A nanobody against an ASCH domain-containing protein

The target is an ASCH domain-containing protein from Pseudomonadota, or possibly one domain of it: MPPEIISTRPLRAHRVVRTLTLPLKGIYFDQIKRGEKLREFRLVTPFWRKRLQGQRYDRIVLTRGYPPRGDQARRLVLPWLGYRLQTLQHEHFGPAPVEVFAIDVSGVPLNGGISNSPPGGSTA

The starting binder is a 116-residue nanobody (VHH): EVQLVESGGGLVQPGRSLTLSCAASGFTISDYNLGWYRQAPGKQRELVAAIDDRLTYYADSVKGRFTISRDNAKNSIYLQMNSLRPEDTALYYCAASDLLTDAQYWGQGTQVTVSS

The predicted pose of the binder on its target:
């Protein structure tokens, strides 16, 4: 039984696109898609520090809720433009200021298949 | 008692410039998503420009011609409109959207008419 010739040279790995995926309430997804909302916020917690600080992402994918597989209309693929740390005072969090990651979601969508509305019925 | 008051609208000739102002009271603008919207007769209201801190958004129809800015000390935002065209004719609204809820506050609007 001759052995298969196995290359000792490993296949070169392609650079993996690193993606952060965030589900959002529909209203916030829609605001971002329209350009109305330029920042998405997460509290500074051990969980979010681990996911954001020192990490390099290529893309961020925002989803409108939890869409089924293949539902591209409910996905917004943006370039990863980073975040800044920010103090917010907002009644939603009670009276005290809180620290947040303010994620930049102002980038131009990378997925050309997402549309806020279909082309009009201008034909026929 | 949140209020947004637009000013600076008027009748201008094509190719001219106009600056809109929006003064906010009852809240601090740095805590809101701020934007300019417009609505022409018979058309849906559309976002023209938005601003947060240092980030901006512009509709494709106004990129390169319009500039949104804000002045936190005056609690105001502005829209510099250059190279105005007849299709820019609309009622222009200032709006503030809460960062963390779906609440929005709107001004009364200021009319911009671009005509010869």
């Amino acid at each position: 039984m001759p052995p298969e010739i196995i290359s000792t040279r490993p296949l070169r790995a392609h650079r993996v696109v690193r993606t952060l995926t965030l589900p959002l309430k529909g209203i916030y997804f829609d605001q971002i898609k329209r350009g109305e909302k330029l920042r998405e916020f997460r509290l500074v917690t051990p969980f979010w520090r681990k996911r954001l600080q020192g990490q390099r992402y290529d893309r961020i994918v925002l989803t409108r809720g939890y869409p089924p597989r293949g539902d591209q209309a409910r996905r917004l693929v943006l370039p990863w433009l980073g975040y800044r740390l920010q103090t917010l005072q907002h009644e939603h969090f009670g009276p005290a200021p809180v620290e947040v990651f303010a994620i930049d979601v102002s980038g131009v969508p990378l997925n050309g298949g997402i549309s806020n509305s279909p082309p009009g019925g201008s034909t026929a | 008692e949140v209020q947004l008051v637009e000013s600076g609208g008027g009748l201008v000739q094509p190719g001219r410039s106009l600056t809109l102002s929006c003064a906010a009271s009852g809240f601090t603008i740095s805590d809101y998503n701020l934007g300019w919207y417009r609505q022409a007769p018979g058309k849906q209201r559309e976002l023209v420009a938005a601003i947060d801190d240092r980030l901006t958004y512009y509709a494709d129809s106004v990129k390169g011609r319009f500039t949104i800015s804000r002045d936190n000390a005056k609690n105001s935002i502005y829209l510099q409109m250059n190279s105005l065209r007849p299709e820019d004719t609309a009622l222009y609204y200032c709006a503030a959207s809460d960062l963390l809820t779906d609440a929005q506050y709107w001004g009364q609007g200021t009319q911009v008419t671009v005509s010869s």

The site includes the target's helical residues Ile27, Tyr28 and Gln31, a loop from Gly35 to Lys37 and Leu38, strands bearing Arg39, Phe41, Arg84, Leu88 and Asp104, and a loop with His90, His92 and Phe93. The binder's CDR2 lies over target Leu38, Arg39 and Arg84, and its CDR3 reaches from the helix to the histidine loop. Its framework residues Tyr37 and Leu47 meet the target around Glu36.

All structures here are computed, and every statement about binding rests on a predicted score for the interface, not a measurement. Numbering is sequential along each chain and follows no antibody scheme. Mutations are always in the binder, and each round is compared with the current lead, initially the starting design.

Round 1 makes Asp52Val and Tyr57Ser in CDR2, where the aspartate rests against target Leu38 and the tyrosine against target Gly35. The pair is predicted to be severely damaging. The variant has no reliable modelled placement, so its contacts are unknown. Glycine leaves backbone open for a flat ring to cover, and serine may be too small for that job.

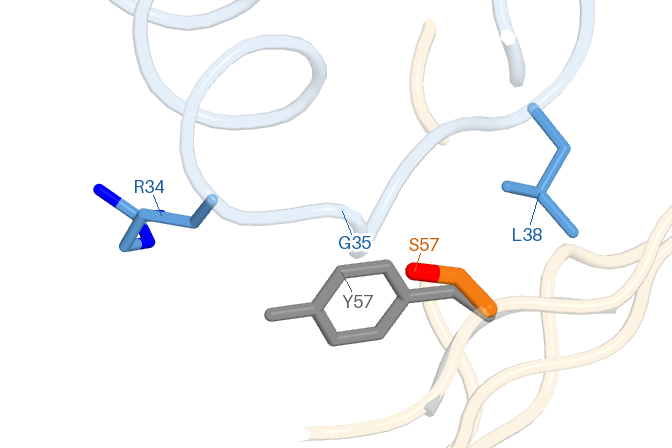
Tyr57Ser is overlaid on the current lead's pose near target Arg34, Gly35 and Leu38, with the old side chain gray, the new one orange and the target's residues blue. Dashes in these pictures mark polar contacts in a single prediction; a bond that most other predictions lack is treated as absent in the text.

Round 2 combines Ile51Asp and Leu55His in CDR2. Ile51 only grazes target Leu38, while Leu55 nestles among target Leu38, Arg39, Asp104 and Ser106. The result is computed to be highly unfavorable, and no dependable complex emerges. Both mutations trade a hydrophobic side chain for a polar one, which could disturb the nanobody's own packing at 51 or the interface at 55.

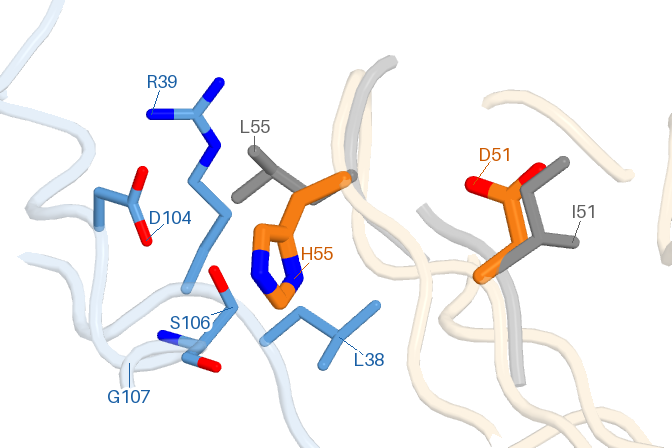
Leu55His and Ile51Asp are overlaid on the current lead's pose beside target Leu38, Arg39, Asp104 and Ser106.

Round 3 tries Asp52Tyr with Leu100Phe. Asp52 touches target Leu38. Leu100, in CDR3, makes a backbone hydrogen bond to target Tyr28 and sits among target Phe41, Leu88, His90, His92 and Phe93. This variant is far inferior by the score and cannot be placed with confidence. Either new ring may be too bulky for the space it inherits.

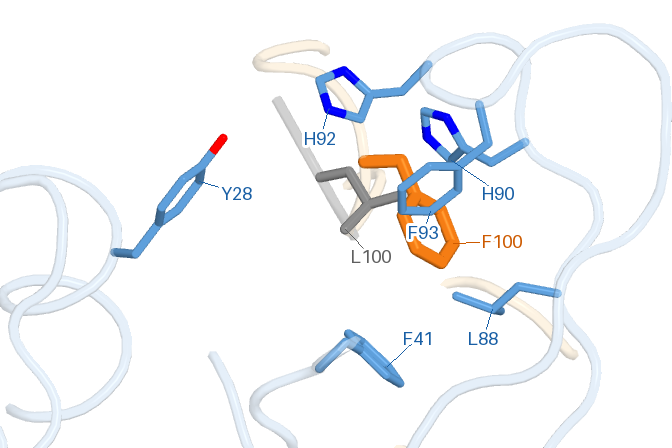
Leu100Phe is superimposed on the current lead's pose among target Tyr28, Phe41, Leu88, His90, His92 and Phe93.

Round 4 pairs Ala50Trp with Leu55His. Ala50, in CDR2, brushes target Gly35 and Leu38, and Leu55 occupies its patch between target Leu38 and Asp104. The mutations are predicted to be very damaging, leaving the binding geometry uncertain. Tryptophan could crowd the target loop, although histidine at 55, shared with round 2, might explain the loss without it.

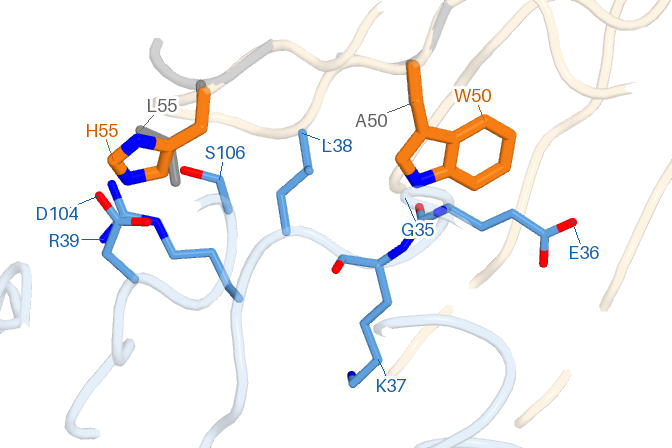
Leu55His and Ala50Trp are laid onto the current lead's pose by target Gly35 through Arg39, Asp104 and Ser106.

Round 5 introduces Arg54Asp and Leu55Ser in CDR2. Arg54 holds its positive charge close to that of target Arg84, and Leu55 leans on target Leu38, Arg39 and their neighbors. The combination is computed to be strongly unfavorable. The model offers no trustworthy contacts. An acid should suit a nearby arginine, so chemistry casts more suspicion on the lost leucine, but this round cannot separate the two.

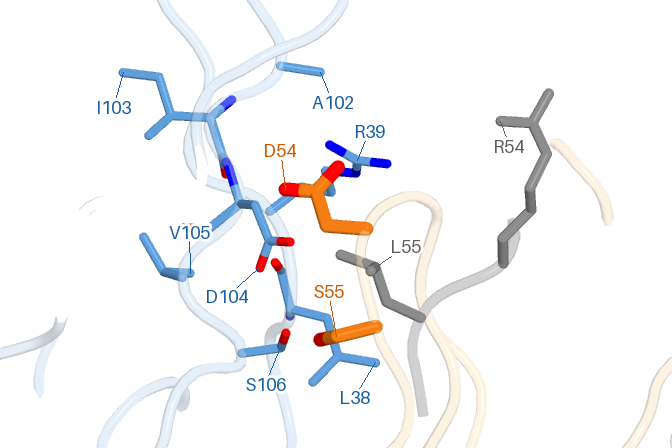
Leu55Ser and Arg54Asp are overlaid on the current lead's pose near target Leu38, Arg39, Asp104 and Ser106.

Round 6 makes Asp52Arg and Leu55Ser, replacing residues that both lie against target Leu38. By the score it is much inferior, and the binder finds no convincing position. Serine probably leaves the leucine's patch unfilled, and the added arginine may be repelled by a surface that already carries target Arg39.

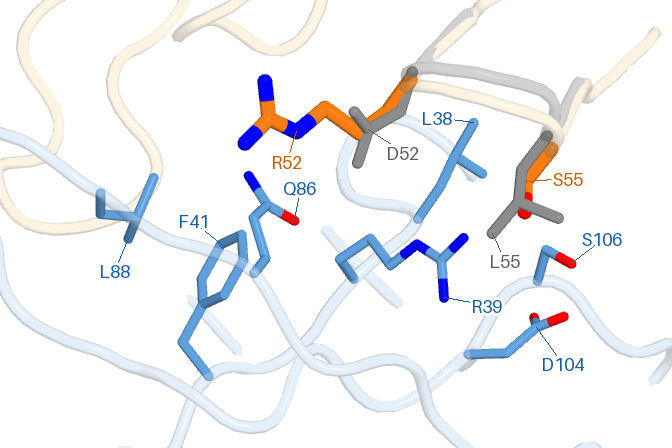
Asp52Arg and Leu55Ser are superimposed on the current lead's pose with target Leu38, Arg39, Phe41 and Asp104.

Round 7 tests Ile51Met with the CDR3 mutation Thr101Glu. Both old residues make only glancing contact, Ile51 with target Leu38 and Thr101 with target Tyr28 and His90. The change is predicted to be heavily damaging. No reliable complex results, and the old contacts do not explain so large a loss. These branched side chains may help shape the binder's loops.

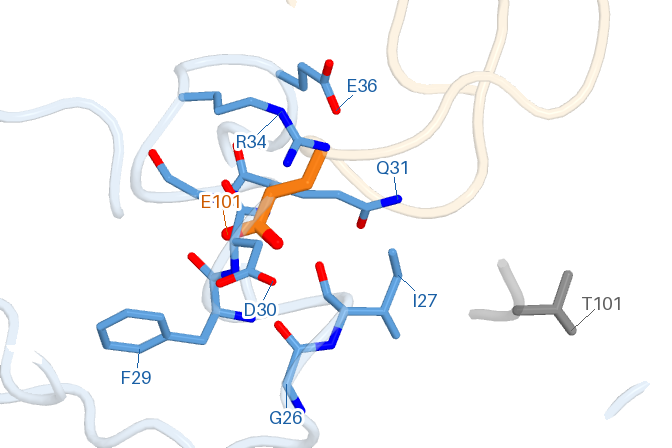
Thr101Glu is laid onto the current lead's pose near target Ile27, Asp30, Gln31 and Glu36.

Round 8 combines Arg54Asp with Asp102Asn. Arg54 sits near the like charge of target Arg84, and Asp102, in CDR3, touches target Ile27. The pair is predicted to be highly advantageous, and the variant becomes the current lead. Asp54 forms salt bridges with target Arg39 and Arg84, and the binder's Asp52 now touches target Arg39 too. Asn102 stays against target Ile27 and adds packing and a hydrogen bond with target Gln31. Turning repulsion into attraction is a plausible reason, though either mutation may contribute. Unlike in round 5, the charge reversal comes with Leu55 intact.

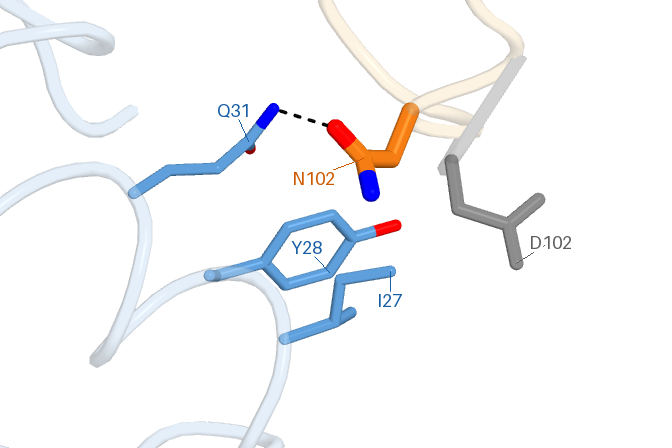
Asp102Asn is shown with target Ile27, Tyr28 and Gln31.

Round 9 applies Asp31Ser and Leu55Ser to this design. Asp31, in CDR1, has no consistent partner on the target, whereas Leu55 contacts target Leu38, Arg39 and Asp104. The outcome is computed to be very unfavorable, with no dependable placement. Every variant with serine at 55 has fallen sharply whatever accompanied it, which suggests that the leucine's hydrophobic bulk matters.

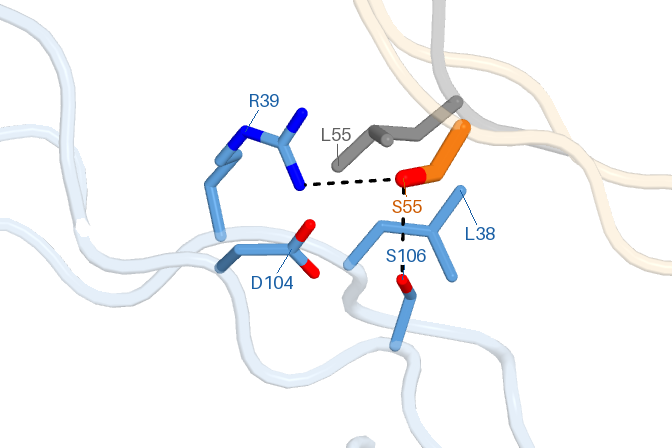
Leu55Ser is shown beside target Leu38, Arg39, Asp104 and Ser106.

Round 10 makes Asn33Thr and Asn102Asp. Asn33, in CDR1, skims target Glu36 and Lys37, while Asn102 touches target Ile27 and hydrogen-bonds to target Gln31. The mutations are predicted to be tolerated, with essentially no change, and the current lead stays. Thr33 lightly meets target Glu36 and Leu38, and Asp102 retains only target Ile27. Unless threonine compensates, the lost hydrogen bond seems to be worth little here, which points tentatively to position 54 for the gain in round 8.

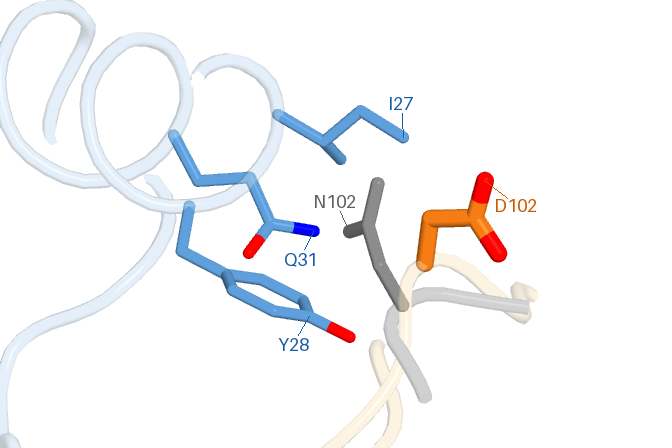
Asn102Asp appears next to target Ile27, Tyr28 and Gln31.

Round 11 alters CDR3 with Leu100Ile and Asn102Phe. In the current lead, Leu100 lies against target Leu88, His90, His92 and Phe93, and Asn102 against target Ile27 and Gln31. The variant is superior by the score, and both mutations are carried forward. Ile100 preserves the backbone hydrogen bond to target Tyr28 and the contacts with the histidine loop, exchanging target Leu88 for Phe41. Phe102 rests on target Gln31 and Lys37. Elsewhere, the binder's Asn33 gains a hydrogen bond to the backbone of target Glu36, while Asp54 loses its salt bridge to target Arg39 and Leu99 its backbone hydrogen bond to target Lys37. Improved nonpolar fit at either mutated position may outweigh those losses.

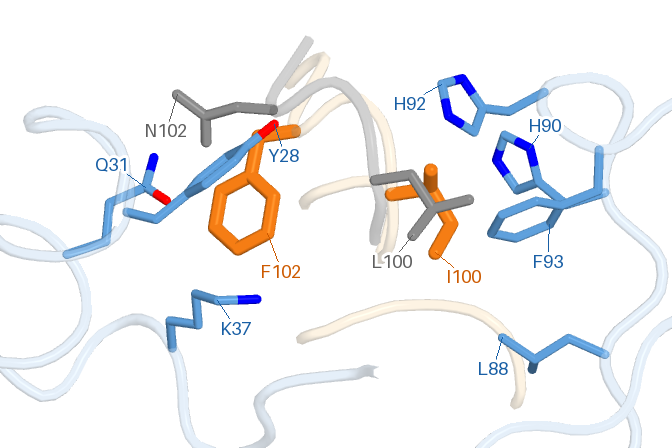
Leu100Ile and Asn102Phe are shown among target Tyr28, Gln31, Lys37, Leu88, His90, His92 and Phe93.

Round 12 tries Leu99Glu and Phe102Asp in CDR3. Leu99 contacts target Phe41, and Phe102 covers target Gln31 and Lys37. Together they are predicted to be severely damaging, and the modelled complex is too uncertain to interpret. Aspartate at 102 was tolerated in round 10, so the likelier difficulty is a charged glutamate against the target's nonpolar ring.

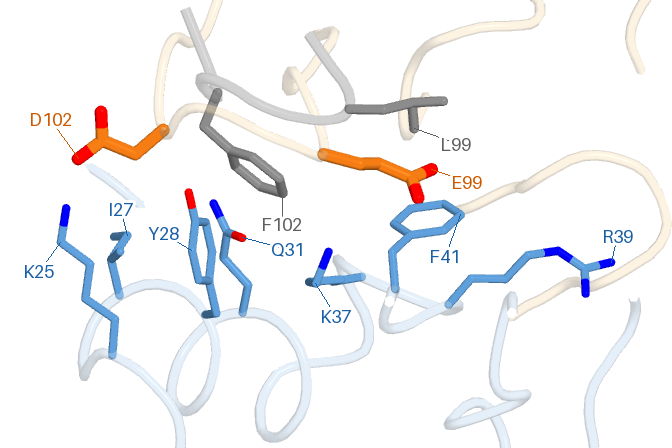
Leu99Glu and Phe102Asp are drawn with target Ile27, Tyr28, Gln31, Lys37 and Phe41.

Round 13 makes Ile51Leu and Leu55Val. Ile51 is at the edge of target Leu38, and Leu55 touches target Leu38, Arg39, Asp104 and Ser106. The pair is computed to be unfavorable and is not kept. Leu51 remains marginal, while Val55 holds target Leu38 and Asp104 but no longer reaches Arg39 or Ser106. The binder's Ala50 settles against target Leu38 and its Asp53 gains a salt bridge to target Arg39. Valine plausibly preserves part of the hydrophobic packing, which would fit a smaller loss than in variants with polar residues at 55.

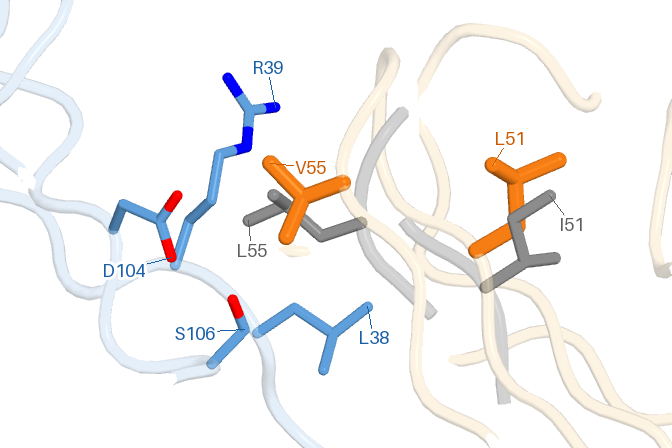
Leu55Val and Ile51Leu appear beside target Leu38, Arg39, Asp104 and Ser106.

Round 14 pairs Ile51Phe with Asp98Ile. Ile51 hardly reaches target Leu38, while Asp98, in CDR3, lies against target His90 and hydrogen-bonds to it. The variant is far inferior by the score and has no credible placement. Isoleucine's side chain cannot make that hydrogen bond, and a ring at 51 may distort CDR2, so either could be responsible.

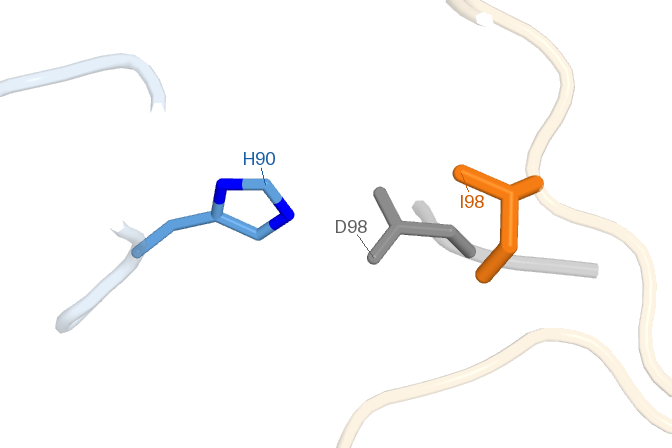
Asp98Ile is overlaid on the current lead's pose next to target His90.

Round 15 introduces Asp53Tyr and Leu55Arg in CDR2. Asp53 forms a salt bridge with target Arg84, and Leu55 fills the patch beside target Leu38 and Arg39. These mutations are computed to be strongly unfavorable, and the new contacts cannot be read reliably. Removing an acid and adding a base probably works against the target's arginines, besides giving up the leucine's fit.

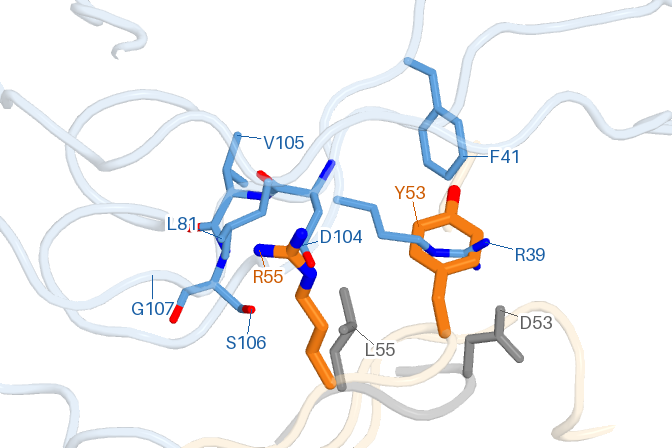
Leu55Arg and Asp53Tyr are superimposed on the current lead's pose near target Arg39, Phe41, Asp104 and Ser106.

Round 16 combines Leu99Tyr with Phe102Asn. Leu99 rests on target Phe41, and Phe102 on target Gln31 and Lys37. The change is predicted to be advantageous, and this variant becomes the current lead. The binder shifts on the target, with Tyr99 spanning target Phe41 and Leu88. Asn102 touches target Ile27 and Tyr28 and hydrogen-bonds to target Tyr28 and Gln31. The binder's Asn33 gives up its bond to the backbone of target Glu36 and meets target Lys37. Broader nonpolar coverage by the tyrosine and polar bonds to the helix may both help, but their shares are not separated.

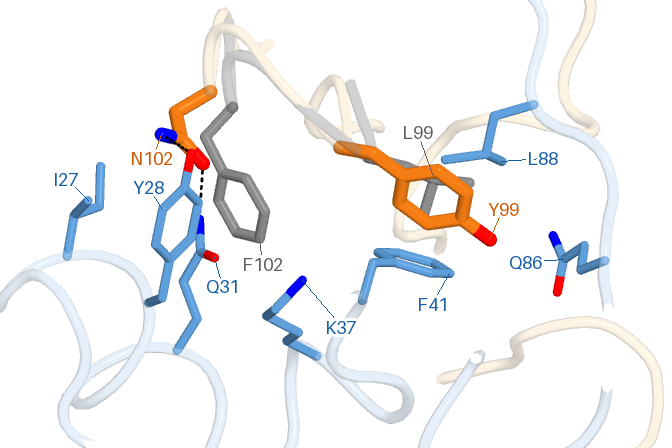
Phe102Asn and Leu99Tyr are shown with target Ile27, Tyr28, Gln31, Lys37, Phe41 and Leu88.

The best design overall is that of round 16, which carries Arg54Asp, Leu99Tyr, Leu100Ile and Asp102Asn relative to the start. It is far superior to the starting design by the score, and its interface is predicted with confidence.

Its sequence is: EVQLVESGGGLVQPGRSLTLSCAASGFTISDYNLGWYRQAPGKQRELVAAIDDDLTYYADSVKGRFTISRDNAKNSIYLQMNSLRPEDTALYYCAASDYITNAQYWGQGTQVTVSS

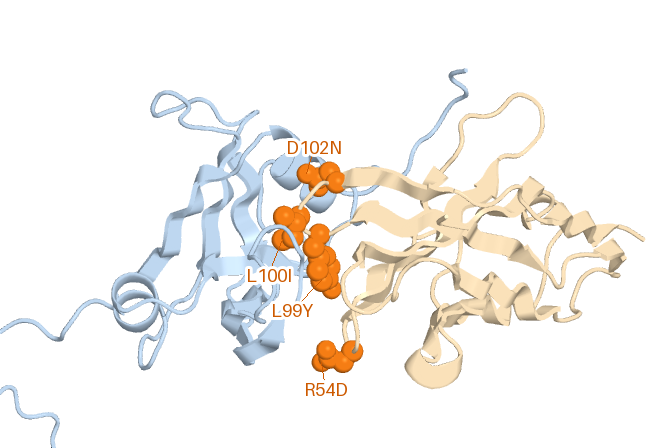
The whole complex is shown with the target pale blue, the binder pale orange and the side chains that differ from the start as orange spheres.

Against this target, the predictions favor an acidic CDR2 with a hydrophobic anchor. In the best design, the binder's Asp52, Asp53 and Asp54 form a network of salt bridges with target Arg39 and Arg84, while Leu55 fits among target Leu38, Arg39, Asp104 and Ser106. Every variant lacking that leucine is inferior, with the valine variant losing least. The binder's Tyr37, Leu47 and Tyr57 cover the target loop at Gly35 and Glu36.

In CDR3, the predictions favor a hydrogen-bonding aspartate at 98 for target His90, a large residue such as tyrosine at 99 over target Phe41 and Leu88, and a branched aliphatic residue at 100 against the histidine loop. Position 102 appears more permissive, with asparagine offering hydrogen bonds to the target helix.

Because the mutations came in pairs, preferences at single positions remain inferences. With that limit, the predictions argue against positive charge in CDR2, polar or shorter residues at 55, an acid at 99, bulky rings at 50, 52 or 100, and replacing Ile51, however little it touches the target.